Q: What surface does the binder cover? The target is an RRM domain-containing protein from jawed vertebrates, and the binder is a helical minibinder.

Target: MVRDPRVGRIWTKSKELDLPIPKFKVDEQYVGPVPPKQVTFAKLNDNVREEFLRDMCKKYGEVEEVKILYNPKNKKHLGIAKVVFATVKGAKETVQHLHSTSVMGNIIHVVLDTKGA

Starting binder: GSDEDLEDIAEILPIARMIGKQMPDKEALKYVIEIIEEIIDILEDMADEIDDDDDEDELEEYLEEAEEIYEEMAEELDS

Here is the predicted structure of the unmutated complex.
């Protein structure tokens, strides 16, 4: 019954009080949930590389980080990438404009990395 | 090296879970399941190669996480 004592207590968030913004207890050196600046791309053509992805995303905001995920063993492109923007707006606009669009022949998926979705 | 592979796997797993949960279609769930199956195979192969009990425990934790994600996505696919 008892949960890990290091974990903040989040199972009562916003249920009884109808608070507009619940406070979360941070875990592990710790910032509570913030609006996301990180976007995940999925179903990318394996010709989509970091430079191309950065150029595509910079239209929507300043890009801080781009990382393509590869199969650790054979190093094959997994069709997944992470892009971190300087602003939440850049991340949101990227999702809005690119989700379900065709890039290099693939219809890609783009989602915000959210904690409350 | 295997340390770099584990760091990659540790990053892939939560992203795969997020993709499966946030995308509304069955095709995305199947896509995530295929990735997770590959990760499980890799973790099992790495576990076969390890002689150190401490490293084996770490791999088992990742394998359990990957199996949880697989079950969650498979259950969602059935719903």
């Amino acid at each position: 019954m008892v949960r890990d004592p290091r974990v903040g207590r989040i199972w009562t968030k916003s249920k009884e009080l109808d608070l507009p913004i619940p406070k979360f207890k941070v875990d592990e050196q710790y910032v509570g949930p913030v609006p996301p600046k990180q976007v995940t791309f999925a179903k990318l053509n394996d010709n989509v590389r970091e430079e191309f992805l950065r150029d595509m995303c910079k239209k929507y905001g300043e890009v801080e980080e781009v990382k393509i995920l590869y199969n650790p063993k054979n190093k094959k492109h997994l069709g997944i990438a992470k892009v971190v923007f300087a602003t939440v707006k850049g991340a949101k606009e990227t999702v809005q404009h690119l989700h379900s669009t065709s890039v290099m022949g693939n219809i890609i998926h783009v989602v915000l990395d959210t904690k409350g979705a | 090296g295997s340390d770099e592979d584990l760091e990659d796997i540790a990053e892939i797993l939560p992203i795969a879970r997020m993709i499966g949960k946030q995308m509304p279609d069955k095709e995305a769930l199947k896509y995530v399941i295929e990735i997770i199956e590959e990760i499980i195979d890799i973790l099992e192969d790495m576990a076969d190669e390890i002689d150190d009990d401490d490293d084996e425990d770490e791999l088992e934790e990742y394998l359990e996480e990957a199996e949880e994600i697989y079950e969650e996505m498979a259950e969602e696919l059935d719903s």

A: It covers a face of strands and their adjoining loops. The target offers nonpolar side chains there, including A42, L69, P72, L78, I80 and V111, among lysines such as K43, K67, K73 and K82. The binder's first two helices lie across them. All structures and outcomes here are computed predictions, not measurements.

Q: What does M18H+Q22I+Y31E do to the starting binder?

A: It is predicted to bind worse. In helix 2, Y31 lies against target K43 and I80 and hydrogen-bonds to the target backbone, whereas glutamate finds no lasting partner. In helix 1, H18 and I22 both settle on target V111, giving up contact with T40 and D113 and a hydrogen bond to T114. Any of these losses could matter.

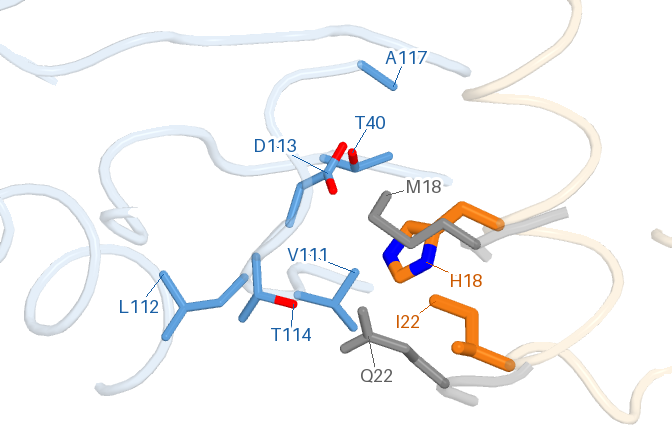
M18H and Q22I near target T40, V111, D113 and T114, with old side chains gray, new ones orange and target residues blue. Here and below, any dashes link polar atoms that lie close in one sampled model; the text goes by what most predictions agree on, which may be fewer bonds.

Q: And D25N, in the loop between those helices?

A: The calculation is indifferent. D25 only grazes target H109 and asparagine makes no persistent contact, so this charge seems dispensable.

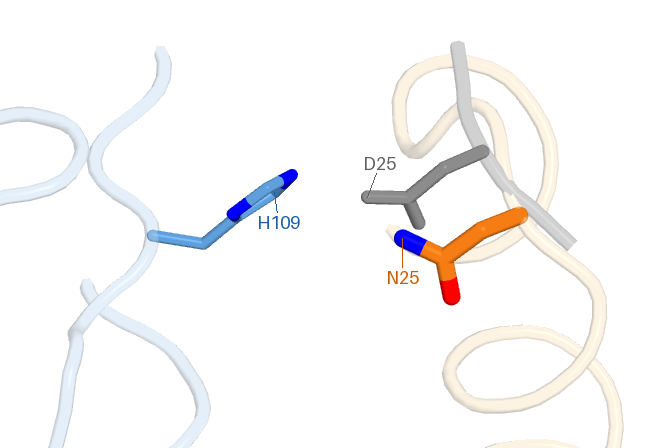
D25N beside target H109.

Q: How about E11R+E38W?

A: The pair is disfavored by the calculation. E11, in helix 1, forms salt bridges with target K67 and K82. Arginine brings positive charge close to K82 and pairs with target D113 instead. W38 trades a hydrogen bond to target N71 for packing against N71, P72 and L78. The binder docks differently, and charge reversal is a plausible cause.

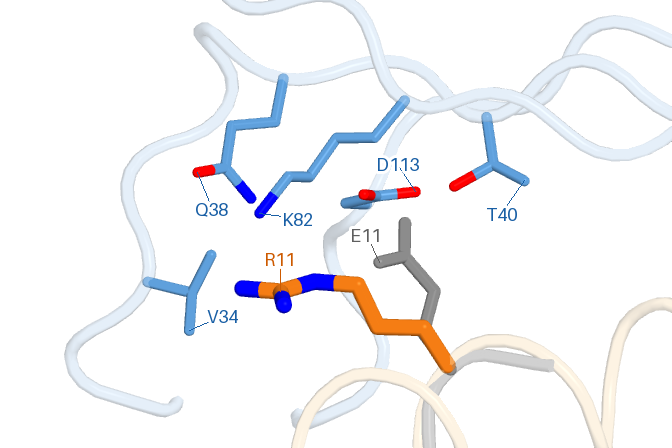
E11R near target K82 and D113, with the old binder overlaid on the new pose.

Q: What happens with I9V+E11R+M23V?

A: This variant is computed to be unfavorable. It has no reliable placement, so its contacts cannot be read. It reverses the same charge while shortening the side chains that meet target P72 (I9) and target H109 and V111 (M23).

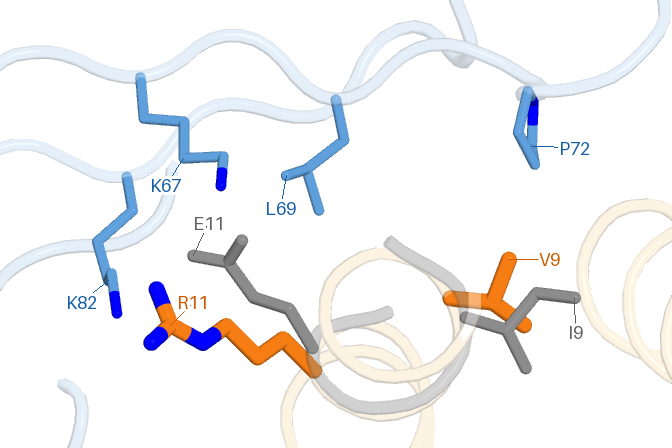
E11R and I9V with target K67, L69, P72 and K82.

Q: What about Y31F alone?

A: It is predicted to bind better and becomes the current lead. Removing the hydroxyl sacrifices backbone hydrogen bonds, but the ring now nestles among target A42, K43, L78, G79 and I80, and binder Q22 gains contact with V111. This largely nonpolar site apparently values ring packing above those bonds.

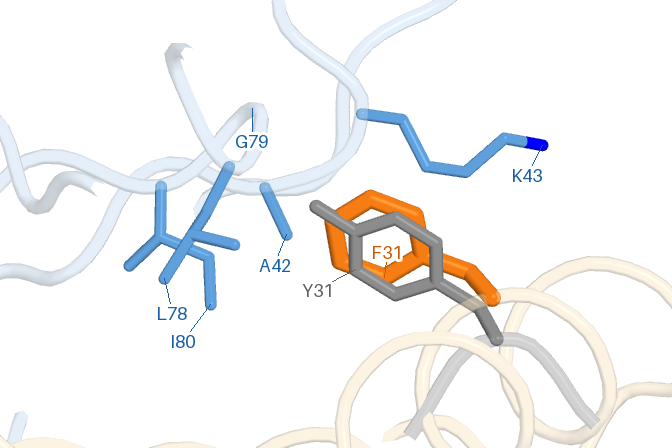
Y31F among target A42, K43, L78, G79 and I80.

Q: Does M46Y, further along helix 2, change the current lead?

A: Predicted binding stays about level. Neither side chain holds onto the target. The pose shifts and some helix 1 contacts rearrange, but the swap is not kept.

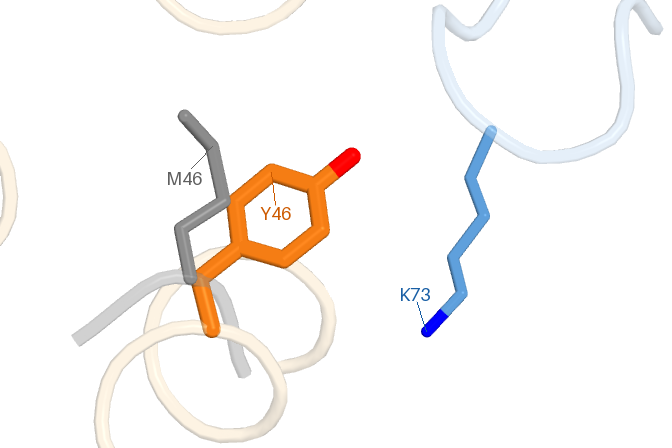
M46Y with target K73.

Q: And E11G+F31R?

A: It is predicted to destabilize the complex greatly, and no dependable pose emerges. Glycine removes the acid serving target K67 and K82 and tends to weaken helices, while arginine replaces the well-packed ring with a charge. Either could be responsible.

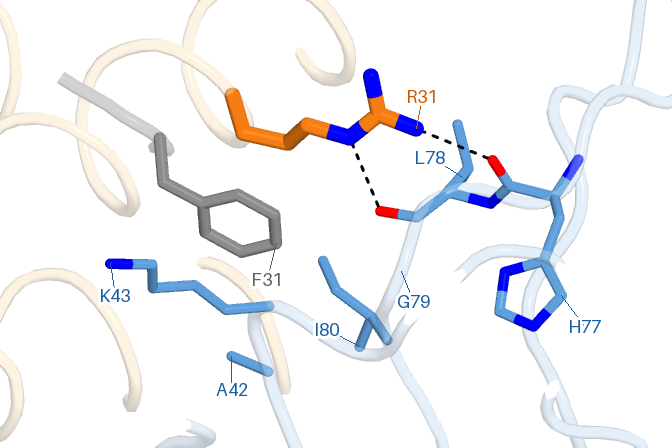
F31R with target A42, K43, L78, G79 and I80.

Q: How does D8Y+I19L, both in helix 1, fare?

A: The calculation disfavors it. Y8 extends contact from target P72 to Y70, N71 and L78, but L19 keeps only A42 of isoleucine's partners, losing target T40 and I80. Binder I12 and M23 also shed contacts, so the gain at the loop may not cover the losses.

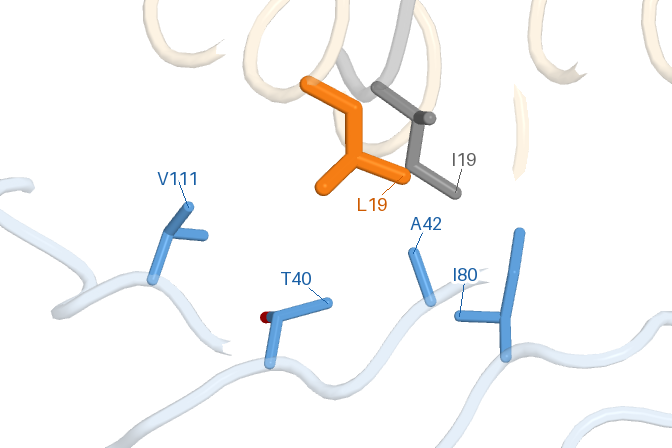
I19L near target T40, A42, I80 and V111.

Q: What of I15F+I19L+D25E?

A: It is predicted to bind far worse. F15 retains target L69 and K82 and adds T40, L19 keeps isoleucine's partners this time, and E25 still skims target H109. The contacts don't explain so large a drop, though the ring's bulk might be a poor fit.

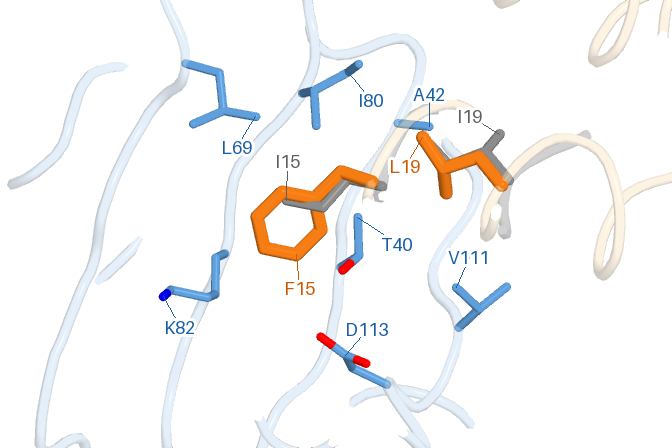
I15F and I19L near target T40, A42, L69, I80 and K82.

Q: And E27D+F31L+E38R, all in helix 2?

A: This is computed to be strongly unfavorable. D27 gains a salt bridge to target K43, but L31 no longer reaches target L78, G79 or I80, and R38 loses the hydrogen bond to N71. Leucine probably fills the ring's site poorly, although the swaps cannot be separated.

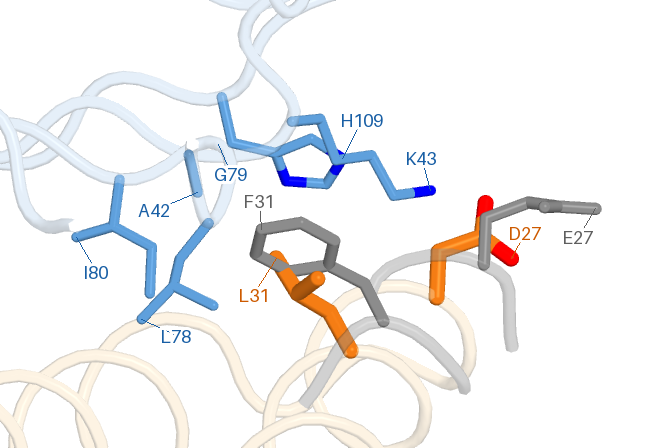
F31L and E27D near target K43, L78, I80 and H109.

Q: What does I15T+M23L do?

A: The pair is favored by the calculation, and both swaps join the current lead. T15 preserves contact with target L69 and K82 and adds a hydrogen bond to K82. Threonine is branched like isoleucine, but its hydroxyl may better suit a neighboring lysine. Loop residue L23 keeps methionine's partners, target H99, H109 and V111. Neither swap can take sole credit.

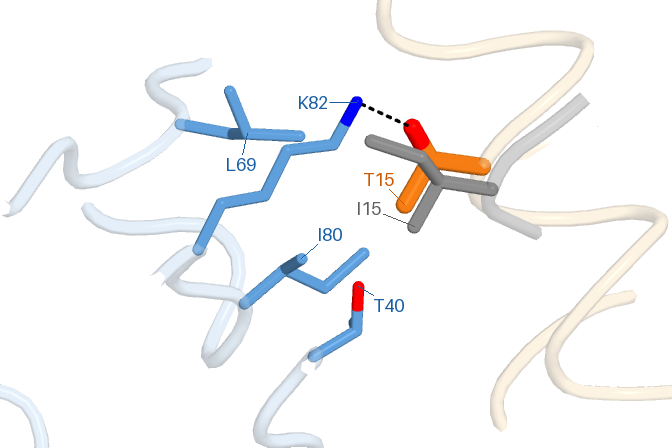
I15T with target T40, L69, I80 and K82.

Q: What about D45S, in helix 2?

A: It is computed to be roughly neutral and is not kept. The salt bridge to target K73 becomes a hydrogen bond as the pose shifts, so a polar partner seems sufficient there.

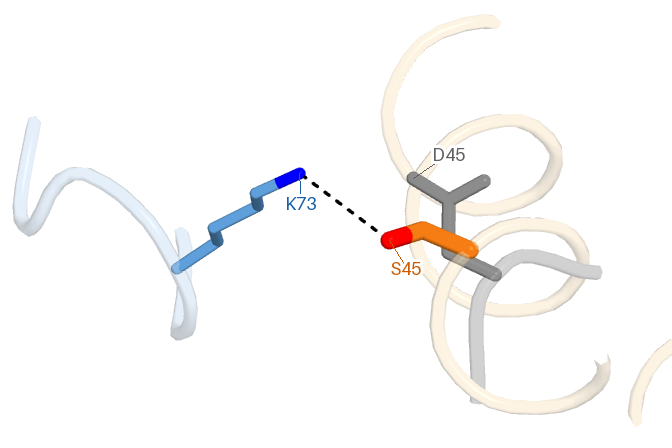
D45S beside target K73.

Q: And E38A?

A: Predicted binding hardly moves, and the current lead stands. E38 now only brushes target N71 and L78, so alanine presumably has little to lose.

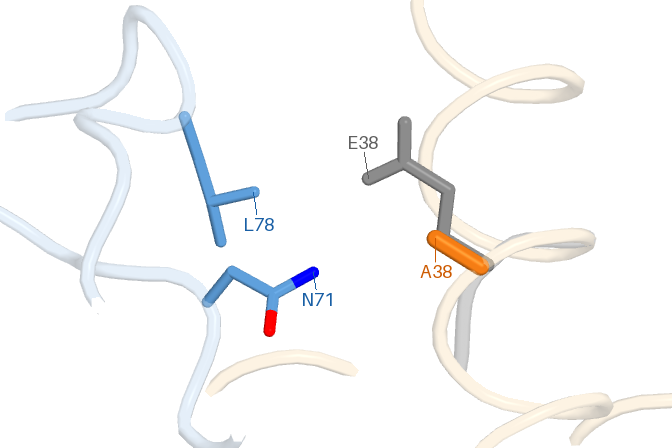
E38A near target N71 and L78.

Q: How does E11D+D25E+I35M compare?

A: It is predicted to destabilize the complex. D11 still pairs with target K67 and K82, but the shorter acid loses glutamate's packing against K67 and L69. E25 remains marginal, and M35 adds target L78 to its I80 contact. Length as well as charge may therefore count at position 11.

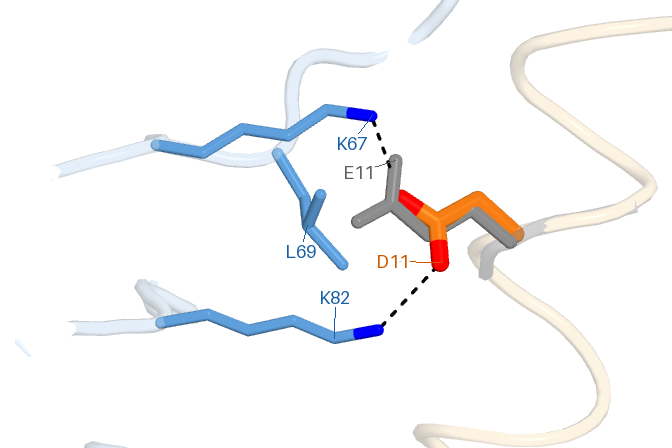
E11D with target K67, L69 and K82.

Q: What about D8L+E11F+D45G?

A: The calculation strongly disfavors it. L8 still meets target P72, but F11 cannot form salt bridges and scarcely reaches target K67, while G45 lets go of K73. The pose shifts, and binder T15 loses target L69. Abandoning those lysines is a likely cost.

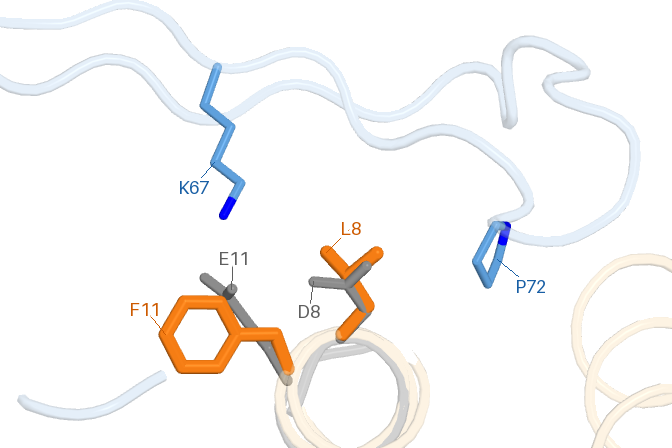
E11F and D8L near target K67 and P72, with the old binder overlaid on the new pose.

Q: And T15Q+D25T+E27Q?

A: This variant is predicted to bind worse. The longer Q15 hydrogen-bonds to target T40 instead of K82, T25 has no stable contact, and uncharged Q27 forfeits the salt bridge to target K43. Again, lost lysine partners may be the reason.

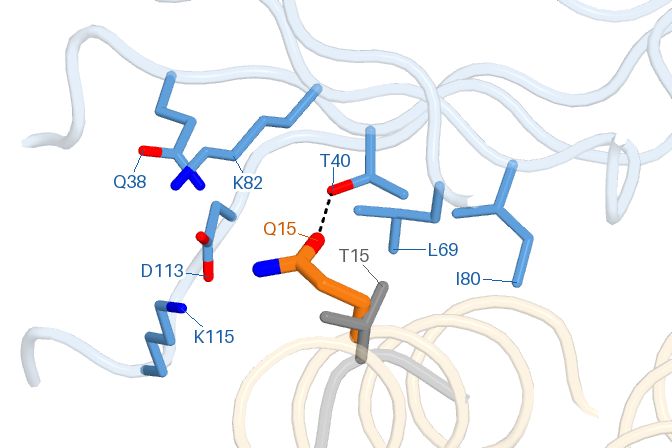
T15Q near target T40, L69 and K82.

Q: What does D25E+E27D+I42A do?

A: It is predicted to stabilize the complex, and all three swaps are kept. D27 holds the salt bridge to target K43 and adds a hydrogen bond to H109, while E25 lightly touches target H99 and H109. Binder A42 releases target P72 but stays against K73, and binder I35 and D45 gain packing against target L78 and K73, respectively. The smaller side chain may let helix 2 settle, but no swap is isolated.

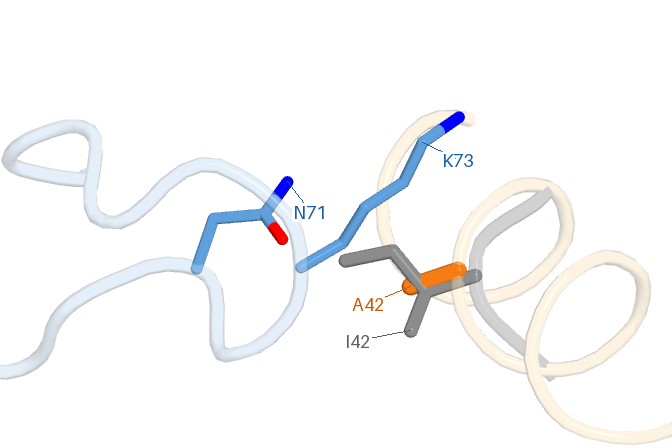
I42A near target N71 and K73, with the old binder overlaid on the new pose.

Q: Which design comes out best overall?

A: That last variant, carrying I15T+M23L+D25E+E27D+Y31F+I42A. It is predicted to bind far better than the start, with a confidently modelled interface.

Final binder: GSDEDLEDIAEILPTARMIGKQLPEKDALKFVIEIIEEIIDALEDMADEIDDDDDEDELEEYLEEAEEIYEEMAEELDS

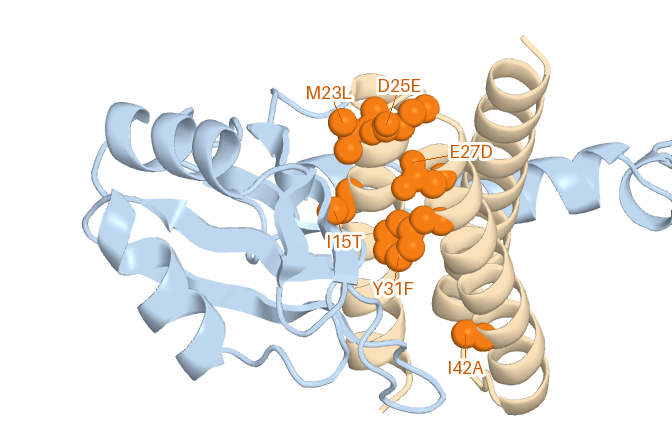
The final complex, target pale blue and binder pale orange, with side chains that differ from the start as orange spheres.

Q: So what does this target want from a binder?

A: The predictions favor a nonpolar center bordered by partners for the target's lysines. The clearest evidence is for phenylalanine at binder position 31, against target A42, K43, G79 and I80. Binder I19 and I35 flank it on target I80, L23 covers V111, and I9 and I12 meet P72 and L78.

Around that center, the favored pattern is glutamate at 11 for target K67 and K82, a small hydroxyl-bearing residue at 15 for K82, and an acid at 27 for K43. Position 45 accepts aspartate or serine, and alanine suffices at 42. Positions 25, 38 and 46 tolerate the single swaps tried.

The predictions argue against replacing E11, putting charge or leucine at 31, enlarging residue 15, or using leucine at 19, though all these warnings come from combined swaps.